# Tuning an antibody against a molybdopterin synthase sulfur carrier subunit

The binder covers a mostly helical surface on the sulfur carrier subunit of molybdopterin synthase from Bacillaceae. The patch spans two helices and the loops that follow them, mixing acidic and polar side chains with exposed backbone.

Target sequence: MITLLFFAYLKEAIGKERLQLDASSMTVKELKQQLVSDYGFDLQHVMVAVNEEYATDDRVLQAGDIVAFIPPVSGG

Starting antibody Fv: VH: DVQLQESGPSLVKPSQTLSLTCSVTGDSVTSGIWSWIRKFPGNRLEYMGFVKYDGSTNYNPSLKSRISITRDTSKNQYYLDLNSVTTEDTATYYCANLAKGYWGQGTLVTVSA VL: DIVLTQSPATLSVTPGNSVSLSCRASQSVDKNLHWYQQKSHESPRLLIKYVKSLESGIPSRFSGSGSGTDFTLSINSVETEDFGMYFCQQRPDGSITFGGGTKLEIK

Structure prediction before any mutation:
């Protein structure tokens, strides 16, 4: 199980601050694609941290990982 | 528990507008993607369109000139308007949240003179 | 528009036997392929998301496989409650489409 944390306007868009997902062996890229497909998010400029460290799209997720989605402070 | 319920007329005349309401309980229409799907006689399913958490919409290109999907967040409802119907629009209409697996019971709408 | 072609159109099976249902996409949908069951007079029921992820409450005799353009729903040891329609669905492109369905019926 992976824990997803949503910040700022993303938590309004999903309706909750956190989500549990069975996503072991999924990459960050694949996780983003599923969230876009399921919830209609725009994650193009959203930063991703795994276990409080910056993660690239190629990072492979493991059970117990905490994945935070951090939107930009301003759109500009 | 989440429930979706379609309501509206069961009979509509050709050239009129088909208007349906989906009432959602147990979840908020401001979260995720909320769709309309129809099933024709002969068991063919067709995606019609959706409204997202931010009010934006996506429509099946084959329907784009005739379809409108809207919502009322205070009532936790979303709506289908299909203009200029013909007998080929006779179908069972479902509201659904496809990603979460929520479906209404469906409502049969017959388009007939 | 992505076309999903399901085969066979009808599959007759004796309860206890296993079956496989095919869904072929006209172009790659990666893993964004999902399976639904619809019994007579019921709404569609989501069985499997993203090729092989079983939804909560779905029996383990259901499984999914495939990627890209060729996908399979397998039912190990079919039970009488499994008869009905099965549809595949894709979503990656903003152009959501369903397959034409496979009717699973008693032999």
């Amino acid at each position: 199980m992976i824990t997803l944390l949503f910040f700022a306007y993303l938590k309004e868009a999903i309706g909750k601050e956190r989500l549990q997902l069975d996503a072991s062996s999924m990459t960050v890229k694949e996780l983003k694609q599923q969230l876009v497909s399921d919830y209609g998010f725009d994650l193009q400029h959203v930063m991703v941290a795994v276990n409080e460290e910056y993660a690239t799209d190629d990072r492979v997720l493991q059970a117990g990982d905490i994945v935070a989605f951090i939107p930009p402070v301003s759109g500009g | 528990d989440v429930q979706l319920q379609e309501s509206g007329p069961s009979l509509v005349k050709p050239s009129q507008t088909l208007s349906l309401t989906c009432s959602v309980t147990g979840d908020s229409v401001t979260s995720g993607i909320w769709s309309w799907i129809r099933k024709f006689p002969g068991n063919r399913l067709e995606y019609m369109g959706f409204v997202k958490y931010d009010g934006s919409t996506n429509y099946n290109p084959s329907l784009k000139s005739r379809i409108s999907i809207t919502r009322d967040t205070s009532k936790n409802q979303y709506y289908l308007d299909l203009n200029s119907v013909t007998t080929e629009d006779t179908a069972t209409y479902y509201c659904a949240n496809l990603a979460k697996g929520y479906w209404g019971q469906g409502t049969l709408v017959t388009v007939s003179a | 528009d992505i076309v999903l072609t399901q085969s066979p159109a009808t599959l007759s099976v004796t309860p206890g036997n296993s079956v496989s249902l095919s869904c072929r996409a006209s172009q790659s949908v990666d893993k964004n392929l999902h399976w639904y069951q619809q019994k007579s007079h019921e709404s569609p029921r989501l069985l499997i998301k993203y090729v092989k992820s079983l939804e909560s409450g779905i029996p383990s005799r259901f499984s999914g496989s495939g990627s890209g353009t060729d996908f399979t729903l397998s039912i190990n040891s079919v039970e009488t409650e499994d008869f009905g329609m099965y549809f595949c669905q894709q979503r990656p492109d903003g152009s959501i489409t369903f397959g034409g369905g496979t009717k699973l019926e008693i032999k």

Residues are numbered sequentially along each chain, not by an antibody convention. All structures and binding outcomes here are computed, not measured. Each variant is built from and compared with the reference, the best design so far.

## 1. Heavy-chain I33->F

Heavy-chain I33, in CDR-H1, rests against target Y39 and G40. According to the prediction, I33->F makes the binder worse at holding the target. The variant has no reliable pose to inspect, but a rigid aromatic ring may be too bulky here.

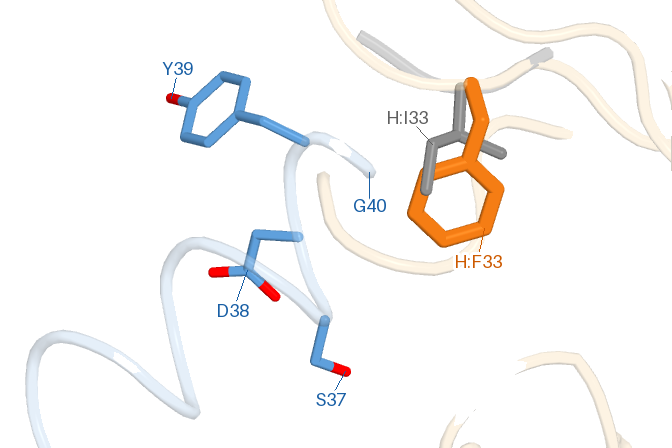
Heavy-chain I33->F beside target S37 to G40, with the old side chain gray, the new one orange and target residues blue. Only one of the repeated predictions is pictured each time, with dashes for its possible hydrogen bonds; a bond that most other predictions lack is treated as absent in the text.

## 2. Light-chain R91->W

Light-chain R91, in CDR-L3, hydrogen-bonds to target S37 and forms a salt bridge with target D38. The sequence containing R91->W is predicted to bind far more loosely, and its placement is uncertain. Tryptophan cannot pair with an acid as arginine does, which probably explains the loss.

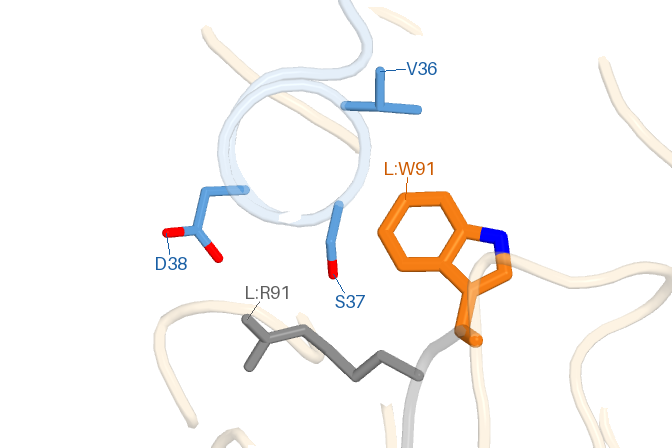
Light-chain R91->W near target V36, S37 and D38.

## 3. Heavy-chain I33->N/Y53->F

Heavy-chain I33 meets target Y39 and G40, while heavy-chain Y53, in CDR-H2, lies against target A13, G40 and F41. Compared with the reference, the pair is predicted to be far worse. No dependable complex emerges. Either a polar amide at 33 or the missing hydroxyl at 53 could be responsible.

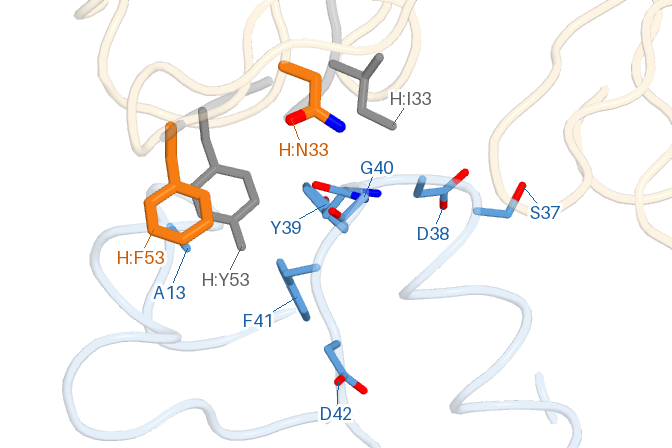
Heavy-chain I33->N/Y53->F with target A13 and S37 to D42.

## 4. Heavy-chain D54->N

Heavy-chain D54, in CDR-H2, has no lasting contact with the target. The computed outcome of D54->N for target engagement is essentially no change. Asparagine also stays clear of the target, so the charge seems to matter little in this setting. The starting design remains the reference.

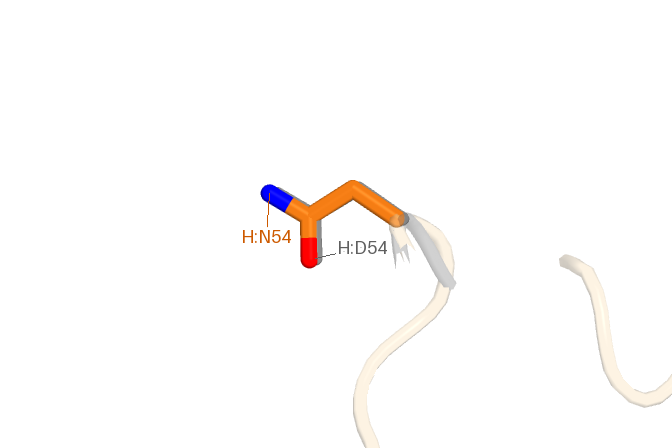
Heavy-chain D54->N, with no target residue close enough to draw.

## 5. Light-chain N32->Q/Y50->K

Light-chain N32, in CDR-L1, hydrogen-bonds to target S37. Light-chain Y50, in CDR-L2, lies against target Q34 and D38, hydrogen-bonding to the Q34 backbone and to D38. What this variant does to predicted binding is reduce it sharply, leaving no trustworthy pose. Lysine offers D38 a positive charge but lacks the ring's flat surface, and the longer glutamine may also contribute.

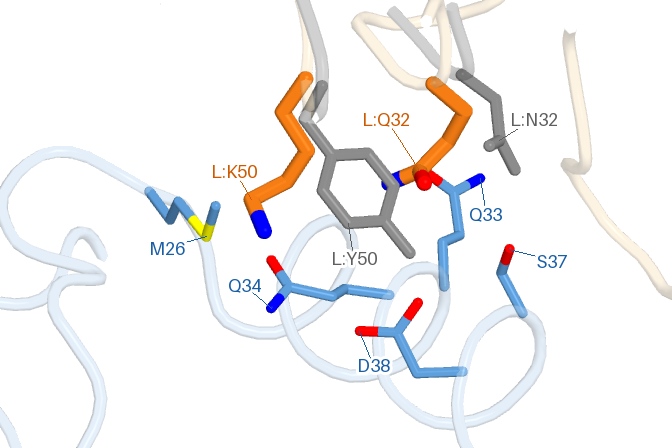
Light-chain N32->Q/Y50->K with target M26, Q33, Q34, S37 and D38.

## 6. Light-chain D30->E/P92->F

Neither light-chain D30, in CDR-L1, nor light-chain P92, in CDR-L3, touches the target consistently. According to the prediction, D30->E/P92->F makes the binder better at holding the target, and it becomes the reference.

Light-chain E30 now hydrogen-bonds to target Q33, plausibly because glutamate reaches one carbon farther. Light-chain F92 makes no steady contact, and light-chain N32 loses its bond to target S37. The new bond may help, but replacing proline could also reshape CDR-L3, so the credit cannot be assigned.

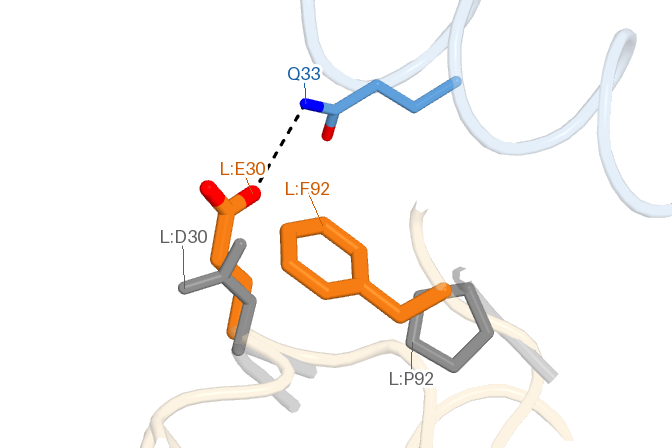
Light-chain D30->E/P92->F with target Q33.

## 7. Heavy-chain Y53->K/light-chain E30->Q

In the new reference, heavy-chain Y53 touches target A13 and G40, and light-chain E30 bonds to target Q33. The sequence containing both substitutions is expected to bind much more loosely. Its pose is unresolved. Glutamine can still hydrogen-bond, so losing the aromatic ring is the likelier cause, though neither change is tested alone.

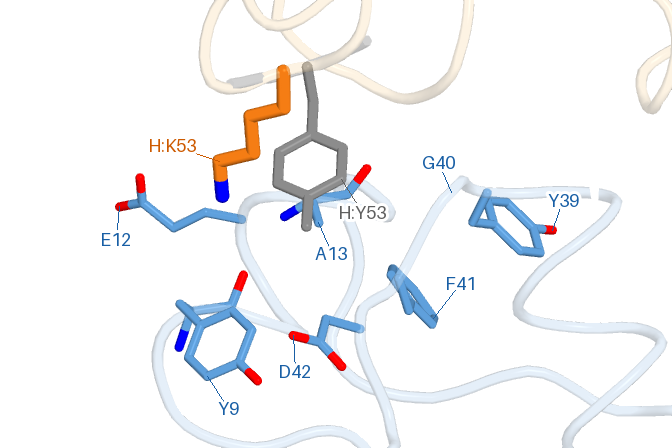
Heavy-chain Y53->K, laid onto the earlier design's pose, with target Y9, E12, A13 and Y39 to D42.

## 8. Heavy-chain I33->L/light-chain K31->A

Heavy-chain I33 now contacts target D38, Y39 and G40. Light-chain K31, in CDR-L1, only grazes target E30, its salt-bridge partner in the starting design. Against the reference, the prediction is worse.

Leucine keeps the same neighbors, but alanine has no steady contact, and heavy-chain S31 loses its hydrogen bond to the target A13 backbone. Leucine's different branching may shift CDR-H1, or the lysine's charge may be useful even at a distance.

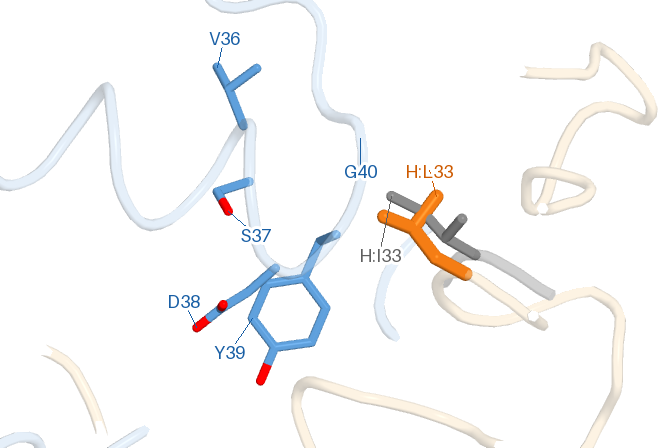
Heavy-chain I33->L beside target V36 to G40.

## 9. Heavy-chain G32->L/I33->T

Heavy-chain G32, in CDR-H1, makes a backbone-to-backbone hydrogen bond with target A13, and heavy-chain I33 covers target D38 to G40. The modelled outcome for engagement is a loss.

Both new side chains touch only target Y39. The bond from position 32 disappears, as do the heavy-chain S31 bonds to the target A13 and I14 backbone and the heavy-chain Y53 contact with target G40. The loop seems to sit less snugly, though either substitution could cause this.

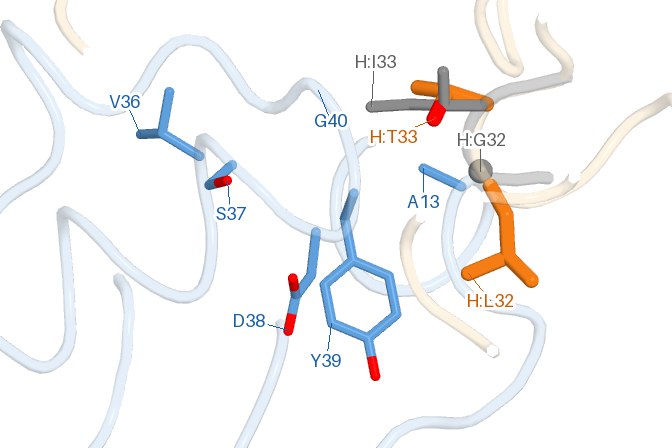
Heavy-chain G32->L/I33->T with target A13 and V36 to G40.

## 10. Heavy-chain K52->R/Y53->D

Heavy-chain K52, in CDR-H2, lies against target G40 and hydrogen-bonds to its backbone, while heavy-chain Y53 covers target A13 and G40. This variant greatly reduces predicted binding and yields no convincing pose. Aspartate removes the ring and brings negative charge toward target E12 and D42, a plausible penalty. Arginine's own effect is unknown.

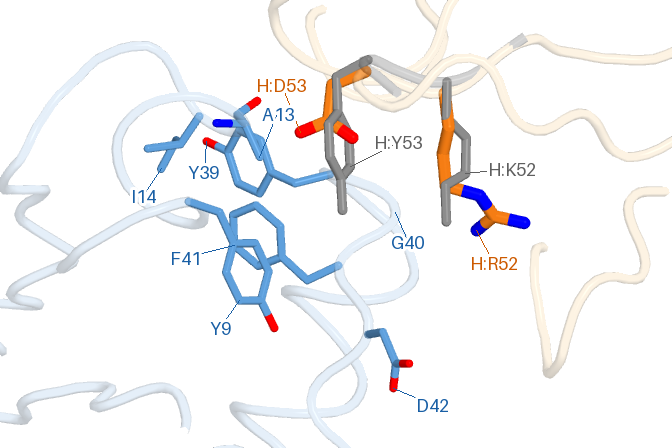
Heavy-chain K52->R/Y53->D, laid onto the earlier design's pose, with target Y9, A13, I14 and Y39 to D42.

## 11. Heavy-chain S31->N

Heavy-chain S31, in CDR-H1, hydrogen-bonds to the backbone of target A13 and I14. According to the prediction, S31->N leaves the binder about as good at holding the target, and the reference stays. Asparagine gives up those bonds and leans against I14, suggesting that packing can stand in for them.

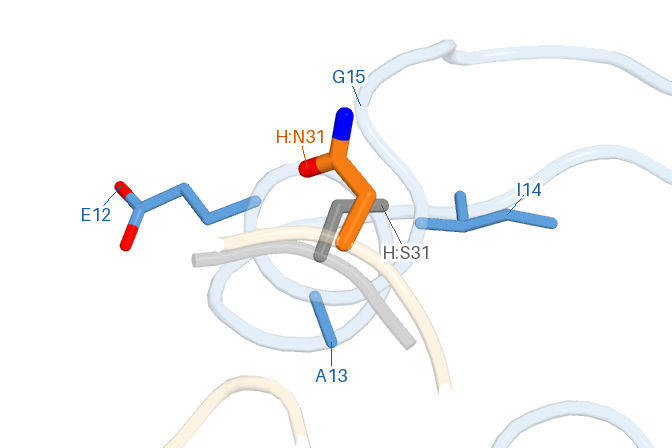
Heavy-chain S31->N beside target E12 to G15.

## 12. Light-chain Y50->A

Light-chain Y50 both touches and hydrogen-bonds to target Q34 and D38. The sequence containing Y50->A is predicted to bind far more loosely, with no well-defined complex. This single substitution shows that the modelled interface depends on the tyrosine, although it does not separate ring from hydroxyl.

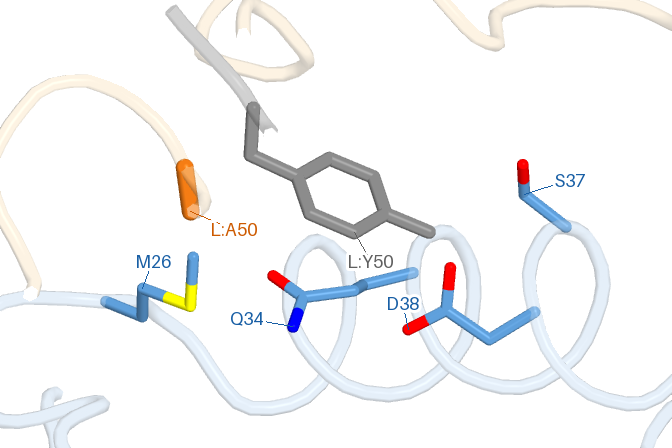
Light-chain Y50->A with target M26, Q34, S37 and D38.

## 13. Heavy-chain S31->R/G32->M

Heavy-chain S31 bonds to the backbone of target A13 and I14, and heavy-chain G32 to that of A13. Compared with the reference, the pair is predicted to be better, and it is carried forward.

Arginine lies along target I14 and G15. Methionine keeps the backbone bond to A13 and adds contact with target Y39. Leucine also reached Y39 in variant 9, but that variant lost the bond and changed I33 too. Adding surface while preserving the bond may explain the gain, which neither substitution can claim alone.

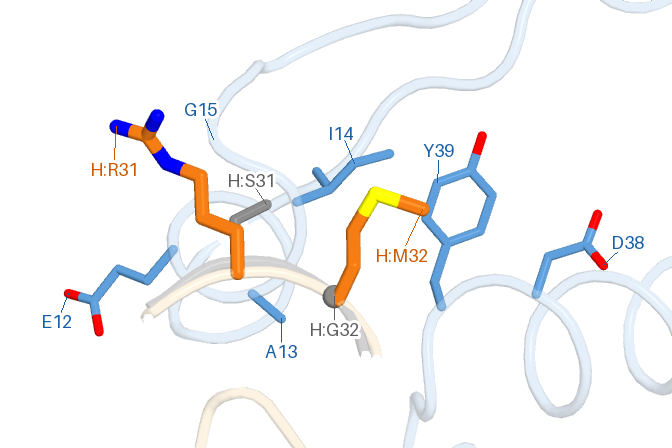
Heavy-chain S31->R/G32->M with target E12 to G15, D38 and Y39.

## 14. Heavy-chain A99->R

Heavy-chain A99, in CDR-H3, sits against target D38. The predicted outcome of A99->R for engagement is a large loss.

Arginine touches target D38 and Y39, forming a salt bridge with the former and a hydrogen bond with the latter. However, light-chain E30 loses target Q33, and light-chain K31 loses its salt bridge to target E30, which the reference had regained. The long side chain probably nudges the target away from CDR-L1. Attractive local contacts need not improve the whole interface.

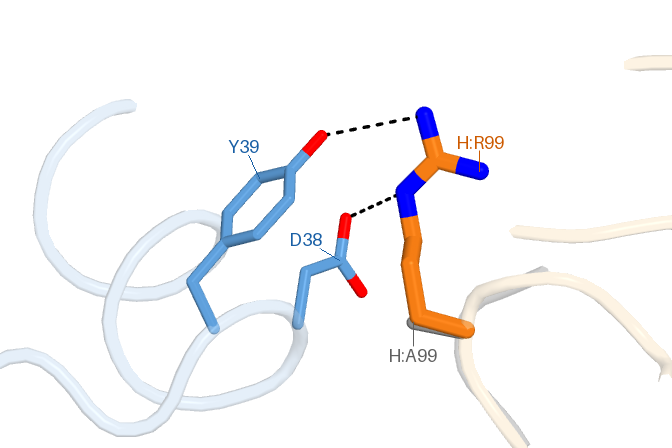
Heavy-chain A99->R with target D38 and Y39.

## 15. Light-chain Y50->N/R91->G

Light-chain Y50 engages target Q34 and D38, and light-chain R91 engages target S37 and D38. This variant cuts predicted binding severely, and no credible pose remains. That fits variants 2 and 12, where replacing either residue alone was very costly.

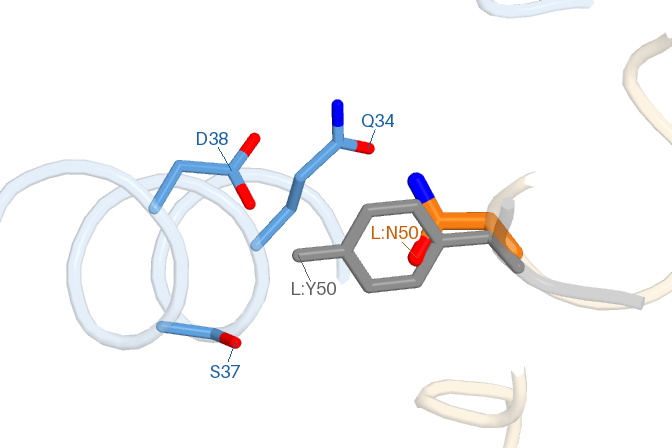
Light-chain Y50->N beside target Q34, S37 and D38.

## 16. Heavy-chain D54->N

Heavy-chain D54 still has no stable target contact. According to the prediction, D54->N now makes the binder better at holding the target, and it becomes the reference.

Asparagine makes no steady contact either, but heavy-chain Y53 gains contact with target E12, while light-chain Y50 loses its bond to the target Q34 backbone. Removing a negative charge might ease the approach to E12. Since the same substitution was neutral in variant 4, any benefit appears to depend on the surrounding sequence, and the contacts do not settle why.

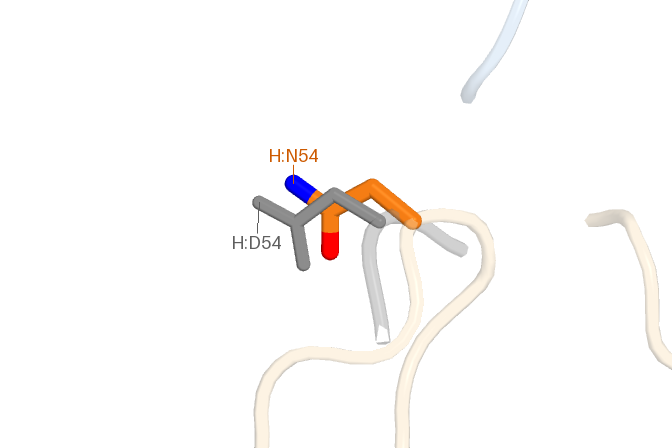
Heavy-chain D54->N, with no target residue near enough to be shown.

## What this target wants

The best design is variant 16, which carries heavy-chain S31->R/G32->M/D54->N and light-chain D30->E/P92->F. It is predicted to bind far better than the start, with a confidently modelled interface.

Final sequence: VH: DVQLQESGPSLVKPSQTLSLTCSVTGDSVTRMIWSWIRKFPGNRLEYMGFVKYNGSTNYNPSLKSRISITRDTSKNQYYLDLNSVTTEDTATYYCANLAKGYWGQGTLVTVSA VL: DIVLTQSPATLSVTPGNSVSLSCRASQSVEKNLHWYQQKSHESPRLLIKYVKSLESGIPSRFSGSGSGTDFTLSINSVETEDFGMYFCQQRFDGSITFGGGTKLEIK

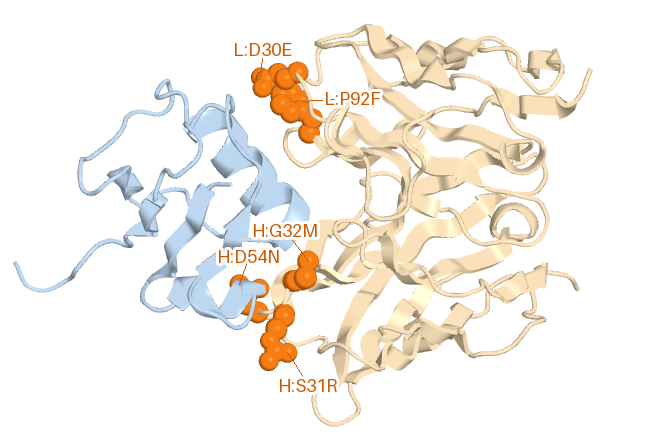
The final complex, with the target pale blue, the binder pale orange and side chains that differ from the start as orange spheres.

The predictions favor an interface centered on target D38, with salt bridges from light-chain R91 and framework K49, a hydrogen-bonding tyrosine at light-chain 50, and a small alanine at heavy-chain 99. Alongside, light-chain E30 reaches target Q33 and light-chain K31 pairs with target E30.

Over target Y39 and G40, they favor isoleucine at heavy-chain 33, with K52 bonding to the G40 backbone and Y53 spanning target E12, A13 and G40. The evidence for these last two comes only from paired substitutions. There is room for longer side chains at heavy-chain 31 and 32, ideally preserving the backbone bond to target A13, and neutral asparagine suits heavy-chain 54 in the final setting.

The predictions argue against replacing light-chain Y50 or R91, placing an aromatic ring at heavy-chain 33, or crowding target D38 with an arginine at heavy-chain 99.